Researcher: The target is a metal-sulfur cluster assembly factor from Actinomycetota: MSDEQNSAPEAASQNQSAPTPDPAPAPPESHSEKATEEDVYEALEEVIDPELGLDFVSLGLVYDVVIENEEVFVTFTLTTPACPIGPQVSEQMREFVGDLPGVSAVHPKMVFDPAWTPEMMTDDAKFALGF

The starting minibinder is: SRERERERRRERRRALRFYGYVLLFKLYAVKGDPSDEDLAEALREFIAYARENGYSEEEIEYSSRKFVRMQKQYREIEAARRAQ

Backbone model:
């Protein structure tokens, strides 16, 4: 009870968190020098499936994210193996995840096993699509 | 409890982003090739929804920029479909 009532509107006070680093010539906006798994998933949420019109994370198309030091490994699938967007999706993942601070390489890996099913979508995505 | 607060904030941001995707999905399903005015109206609806649901001005500004990026992606996808 006590601290969840920081009454902290989560947005307002958390943004003060410019950590107290002392990088003399560092860019003043740097809050973190390393991408987190959360940062990667947020970047992946910008990748849109052009057939369904929703993001890859909500559709359950991202099977795994592993960050190993400064490299990010993303295992993903498509709604069907015949879908021709695999190379485009790989490129978008490299671009969006690669723009994160501290990411030196992005390794998207497209797989088809296990096969995607609509049950892998979030509940909100299922509802929006009528499943 | 601080972890719990962070989780709730994360969930709220994801929900808003997802609402934006649903808006655009429905718009393109109805219009096929929405006009700039249709897209501007969608942005206004997105912002109105965020305000109605208590998102902070900072979050609304951040999420609106991402929504505009989403609109550009949808436009590019539609253009590629027509070029085939």
């Amino acid at each position: 009870m006590s601290d969840e009532q920081n009454s902290a509107p989560e947005a307002a006070s958390q943004n003060q968190s410019a950590p107290t680093p002392d990088p003399a010539p560092a860019p003043p906006e740097s809050h973190s020098e390393k991408a987190t798994e959360e940062d990667v998933y947020e970047a992946l949420e910008e990748v849109i499936d052009p057939e369904l019109g929703l993001d890859f994370v909500s559709l359950g198309l991202v099977y795994d994210v592993v960050i190993e030091n400064e490299e990010v490994f993303v295992t993903f699938t498509l709604t069907t193996p015949a879908c021709p967007i695999g190379p485009q999706v790989s490129e978008q993942m490299r671009e969006f995840v690669g723009d994160l601070p501290g990411v030196s390489a992005v390794h998207p890996k497209m797989v088809f096993d296990p096969a995607w099913t609509p049950e892998m979508m979030t509940d909100d995505a299922k509802f929006a699509l009528g499943f | 409890s601080r972890e719990r607060e962070r989780e709730r904030r994360r969930e709220r941001r994801r929900a808003l982003r997802f609402y934006g995707y649903v808006l655009l999905f429905k718009l393109y399903a109805v219009k096929g090739d929405p006009s700039d005015e249709d897209l501007a109206e969608a942005l206004r609806e997105f912002i109105a929804y965020a305000r109605e649901n208590g998102y902070s001005e900072e979050e609304i500004e951040y999420s609106s920029r991402k929504f505009v990026r989403m609109q550009k992606q949808y436009r590019e996808i539609e253009a590629a479909r027509r070029a085939q």

Modeller: All structures and outcomes here are computed, with no experiment behind them.

Researcher: If the binder takes Arg9Tyr, Arg13Leu and Glu58Trp, is predicted binding stronger or weaker?

Modeller: Weaker. Arg13, on binder helix 1, forms a salt bridge with target Glu42, which leucine cannot do. Positions 9 and 58 have no steady partner, so the lost charge at 13 is a plausible cause, though the variant cannot be placed reliably.

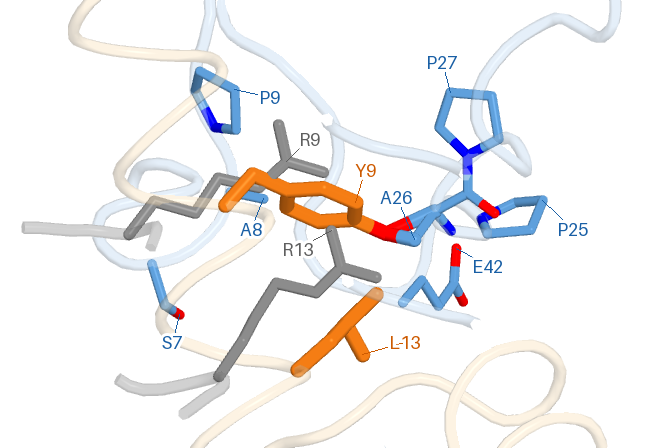
Arg9Tyr and Arg13Leu, old side chains gray and new orange, with target residues including Pro27 and Glu42 in blue. Here and below, any dashes link polar atoms that lie close in one sampled model; the text goes by what most predictions agree on, which may be fewer bonds.

Researcher: Is the Glu58Leu, Lys66Arg version predicted to bind better than the reference, still our starting design?

Modeller: No, worse. Lys66, on helix 3, lies against target Glu46 and pairs with its charge. Arginine stays positive and position 58 has no steady contact, so the contacts don't explain the setback.

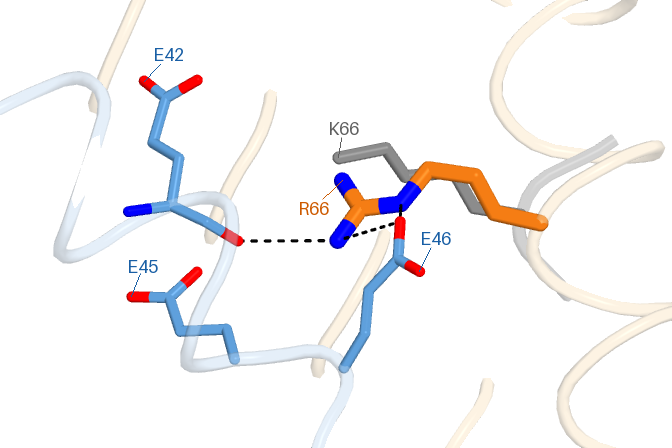
Lys66Arg beside target Glu42, Glu45 and Glu46.

Researcher: Suppose Arg10Gln, Arg14Met and Arg17Met go into helix 1. What happens?

Modeller: Binding is expected to weaken. Arg10 pairs with target Glu38, and Arg14 and Arg17 with target Glu45. Neutral replacements give up those salt bridges, probably leaving this acidic patch poorly matched.

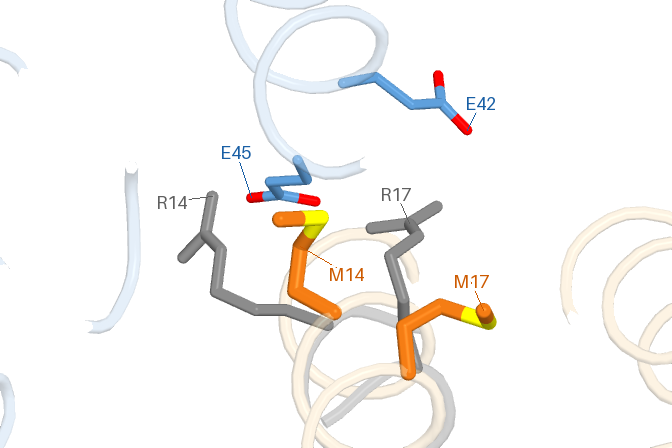
Arg14Met and Arg17Met, laid onto the earlier pose, with target Glu42 and Glu45.

Researcher: Does Glu41Leu with Glu58Ala enhance predicted affinity?

Modeller: Yes, and this becomes the reference. Neither position, on helices 2 and 3 respectively, steadily touches the target before or after. The binder shifts, and its Ile77 gains contact with target Ile48. Shedding negative charge may suit an acidic partner, but that is inference.

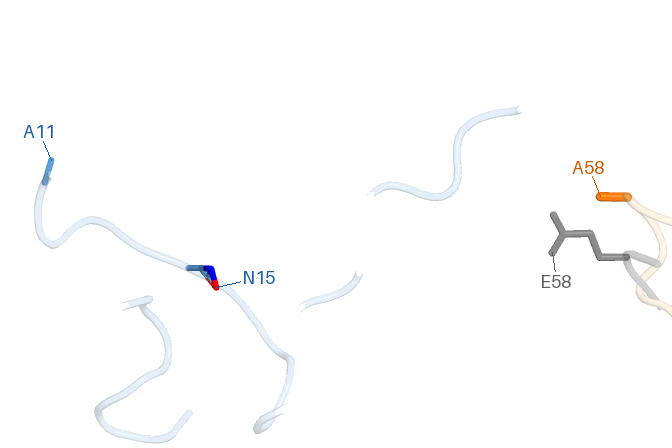
Glu58Ala with target Ala11 and Asn15.

Researcher: Do Arg6His, Arg13Glu, Arg17Tyr and Ile77Thr weaken modelled binding?

Modeller: Yes, greatly. Arg6 only grazes target His31, but Arg13 pairs with target Glu42, and Arg17 with target Glu42 and Glu45. Glutamate at 13 probably repels those acids, and tyrosine supplies no charge. Threonine also offers less hydrophobic surface where Ile77 meets target Ile48 and Pro50.

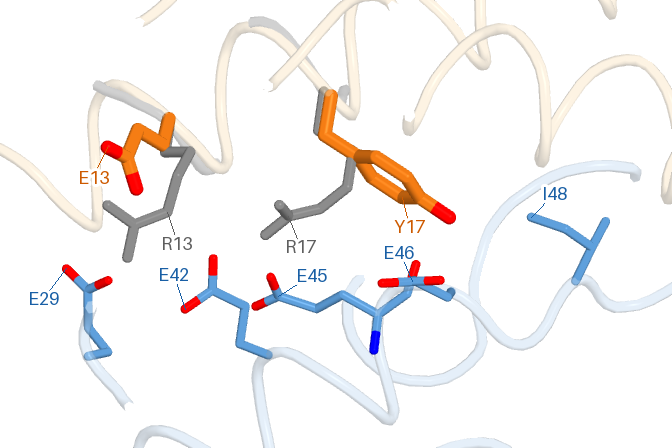
Arg17Tyr and Arg13Glu, laid onto the earlier pose, near target Glu42 and Glu45.

Researcher: With Arg6Glu and Arg14Leu, would you expect a stronger or weaker binder?

Modeller: Much weaker, by prediction. Leucine cannot keep Arg14's salt bridge to target Glu45, while position 6, at the fringe, turns negative. Both plausibly make helix 1 less attractive to this surface.

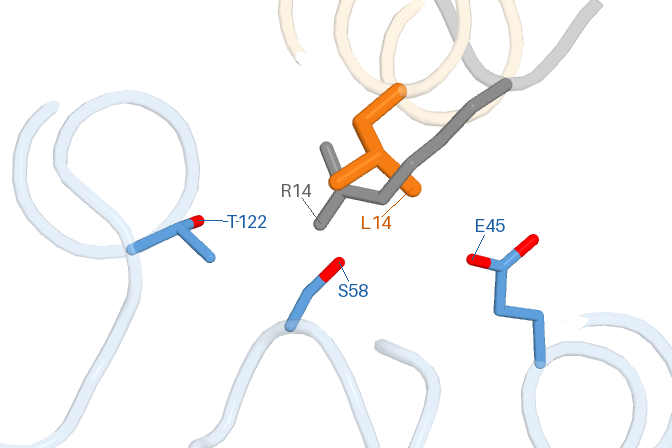
Arg14Leu with target Glu45, Ser58 and Thr122.

Researcher: Is the Arg2Leu, Arg14Gln, Arg17Phe version predicted to beat the reference?

Modeller: No, it is far poorer. Arg2 has no steady partner, but Arg14 and Arg17 both bridge to target Glu45. Glutamine can hydrogen-bond and phenylalanine can pack, yet together they apparently cannot stand in for the charges.

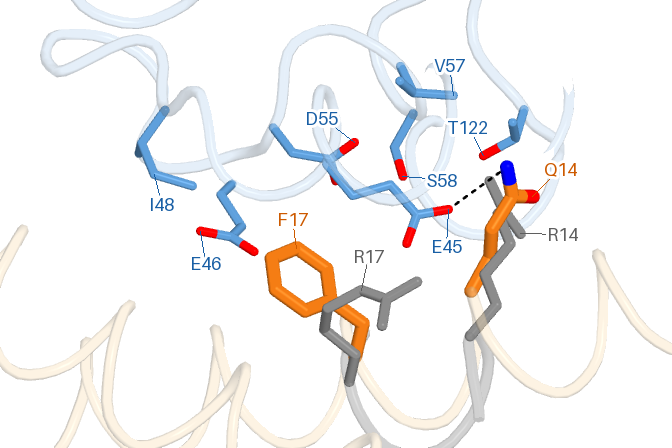
Arg17Phe and Arg14Gln near target Glu45, Asp55 and Ser58.

Researcher: Suppose we introduce Phe25Met, Gly32Asp, Tyr62Lys and Lys72Ala. What follows?

Modeller: Predicted binding improves greatly, giving a new reference. On helix 1, Phe25 rests against target Gly53 and Leu129, whereas flexible methionine meets target Leu54. On helix 3, Tyr62 only brushes target Glu42, whereas lysine forms a salt bridge with it. Loop position 32 and helix 3 position 72 still make no steady contact.

The binder also shifts. Arg13 gains a salt bridge to target Glu45, and Arg17 trades target Glu42 for Asp55 and hydrogen-bonds to target Ser58. Target Glu45 loses its salt bridge with binder Arg14 and its backbone hydrogen bond with binder Tyr21. No single swap can take the credit.

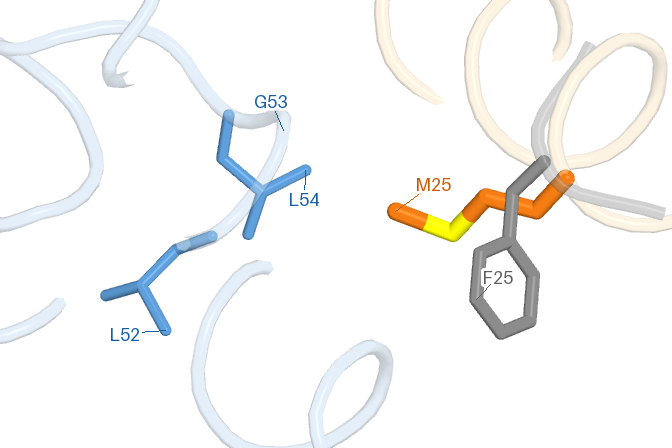
Phe25Met, with the old binder laid onto the new pose, beside target Leu52, Gly53 and Leu54.

Researcher: Do Glu11Lys, Phe18Ala, Gln73Leu and Arg81Gln enhance computed affinity?

Modeller: No, it falls sharply. Phe18, on helix 1, nestles among target Leu54, Ser58, Asp124, Ala125 and Ala128, where alanine probably leaves a gap. On helix 3, Gln73 and Arg81 hydrogen-bond to the target backbone at Glu46 and Pro50 respectively; leucine's side chain cannot, and glutamine at 81 may fall short. Glu11 has no steady contact.

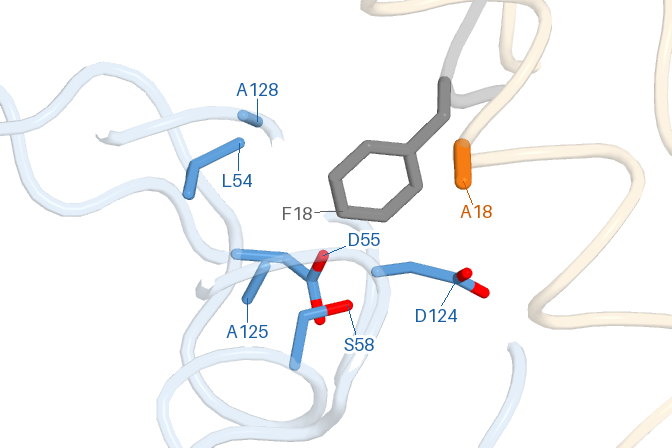
Phe18Ala among target Leu54, Ser58, Asp124, Ala125 and Ala128.

Researcher: Do Arg69Gln and Arg81Lys weaken predicted binding?

Modeller: Yes, severely. Glutamine forfeits Arg69's salt bridge from helix 3 to target Glu46. Lysine keeps the charge at 81 but may not reproduce arginine's hydrogen bond to the backbone of target Pro50. Either could matter.

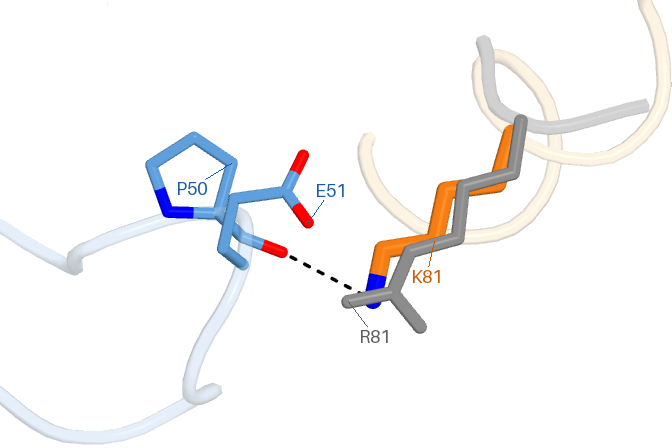
Arg81Lys beside target Pro50 and Glu51.

Researcher: With Arg2Pro, Ala15Ile and Asn53Arg, is modelled binding stronger or weaker?

Modeller: Stronger, so this becomes the reference. Positions 2 and 15 on helix 1 and 53 on helix 2 have no steady target contact in either version. The binder repositions, but the contacts don't explain the gain.

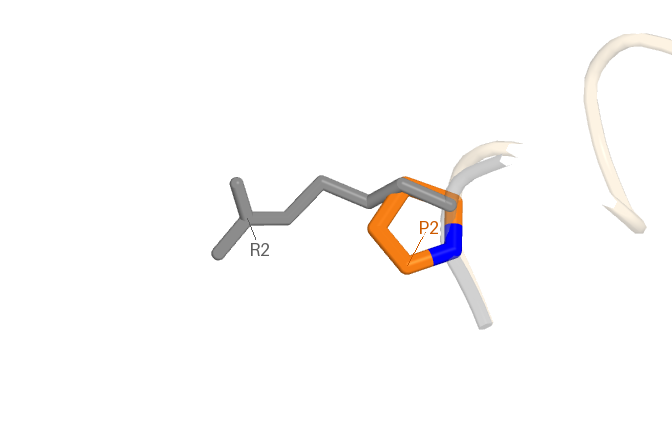
Arg2Pro, with no target residue close enough to draw.

Researcher: Is the Arg6Asp, Tyr21Phe, Lys62Ala, Arg69Leu version expected to bind better?

Modeller: No, far worse. Tyr21 lies against target Leu54 and hydrogen-bonds to both the backbone and side chain of target Asp55; phenylalanine lacks the hydroxyl for that. The salt bridges from Lys62 and Arg69 to target Glu42 and Glu46 also go, and aspartate at 6 may repel neighbouring target Glu38.

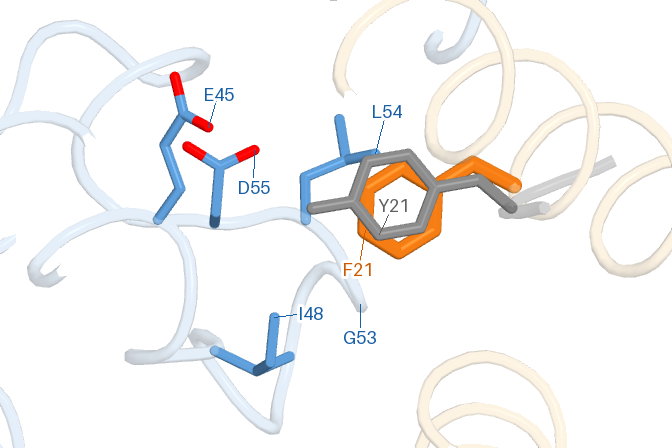
Tyr21Phe near target Ile48, Leu54 and Asp55.

Researcher: Suppose helix 1 takes Arg13Tyr, Arg14Glu, Arg17Met and Tyr21Arg. What happens?

Modeller: Predicted binding drops steeply. Arg13's salt bridges to target Glu38 and Glu45 are given up, as are Arg17's to target Glu45 and Asp55. Position 14 turns acidic beside target Asp124. Arginine at 21 adds a charge but probably fits poorly where the ring meets target Leu54.

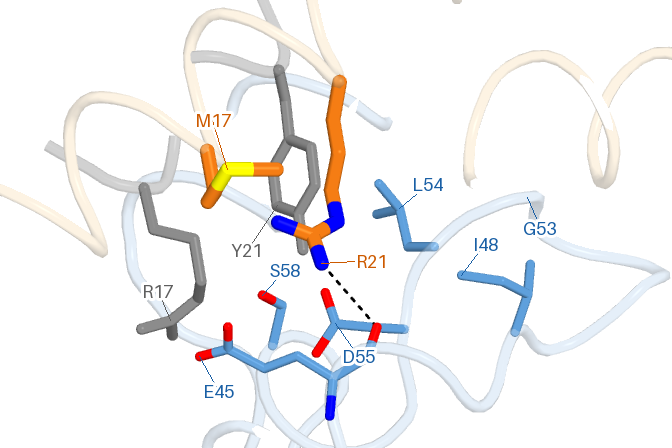
Tyr21Arg and Arg17Met with target Glu45, Leu54, Asp55 and Ser58.

Researcher: Does the Arg17Met, Phe18Leu, Gln73Ile variant show enhanced predicted affinity?

Modeller: No, much diminished. Methionine and isoleucine cannot replace Arg17's salt bridges or Gln73's hydrogen bonds to target Gln92 and the target backbone at Glu46. Leucine stays hydrophobic but may underfill Phe18's site.

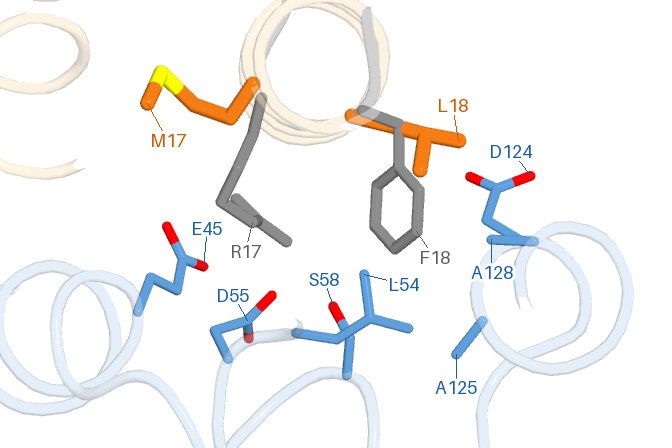
Phe18Leu and Arg17Met, laid onto the earlier pose, near target Glu45, Leu54, Asp55 and Ala125.

Researcher: Do Arg17Lys, Phe18Leu, Tyr21Ile and Lys62His weaken computed binding?

Modeller: Yes, by a lot. Lysine lacks arginine's broad head, which probably lets position 17 engage target Glu45, Asp55 and Ser58 at once. Both aromatic rings against target Leu54 disappear, and mostly neutral histidine is an unlikely salt-bridge partner for target Glu42.

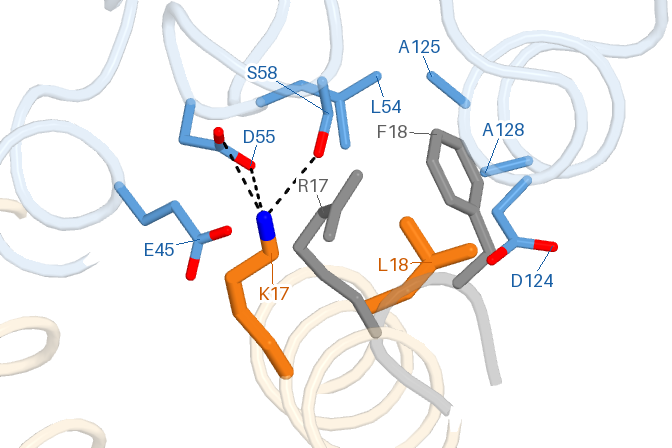
Phe18Leu and Arg17Lys near target Glu45, Leu54, Asp55 and Ser58.

Researcher: With Arg17Leu and Arg69Tyr, is predicted binding stronger or weaker?

Modeller: Much weaker. Leucine cannot maintain Arg17's polar network, and tyrosine has no charge to pair with target Glu46, so helices 1 and 3 each plausibly lose an anchor.

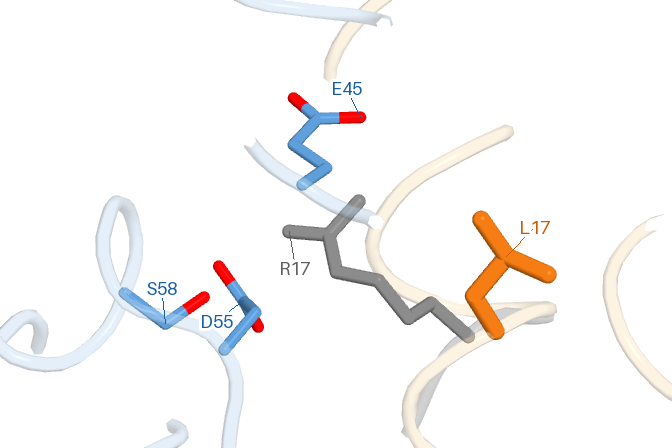
Arg17Leu, laid onto the earlier pose, with target Glu45, Asp55 and Ser58.

Researcher: Which design comes out best?

Modeller: The reference from round eleven, which also carries the swaps of rounds four and eight. It has a confidently modelled interface and is predicted to bind far better than the start: SPERERERRRERRRILRFYGYVLLMKLYAVKDDPSDEDLALALREFIAYARERGYSEAEIEKSSRKFVRMQAQYREIEAARRAQ

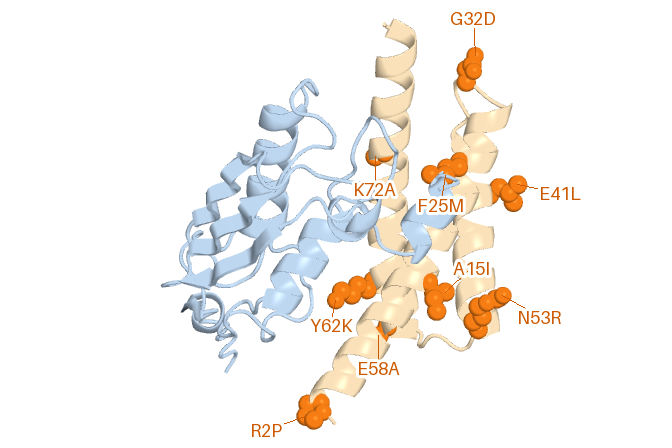
The final complex, target pale blue and binder pale orange, with side chains that differ from the start as orange spheres.

Researcher: What does this target want from a binder?

Modeller: The predictions favor positive side chains facing target Glu38, Glu42, Glu45, Glu46 and Asp55: binder arginines at 10, 13, 17 and 69, and lysines at 62 and 66. They favor hydrophobic cover for the target's loop, with binder Phe18, Tyr21 and Met25 on target Leu54, binder Met70 and Tyr74 on target Ile48, and binder Ile77 on target Pro50. Binder Tyr21, Gln73, Tyr74 and Arg81 add hydrogen bonds to the target backbone.

They disfavor neutralizing or reversing the interface charges, shrinking the rings at 18 and 21, and removing hydrogen-bonding groups. Every round combines swaps, and none of the losing variants can be placed reliably on the target, so each position's share remains an inference.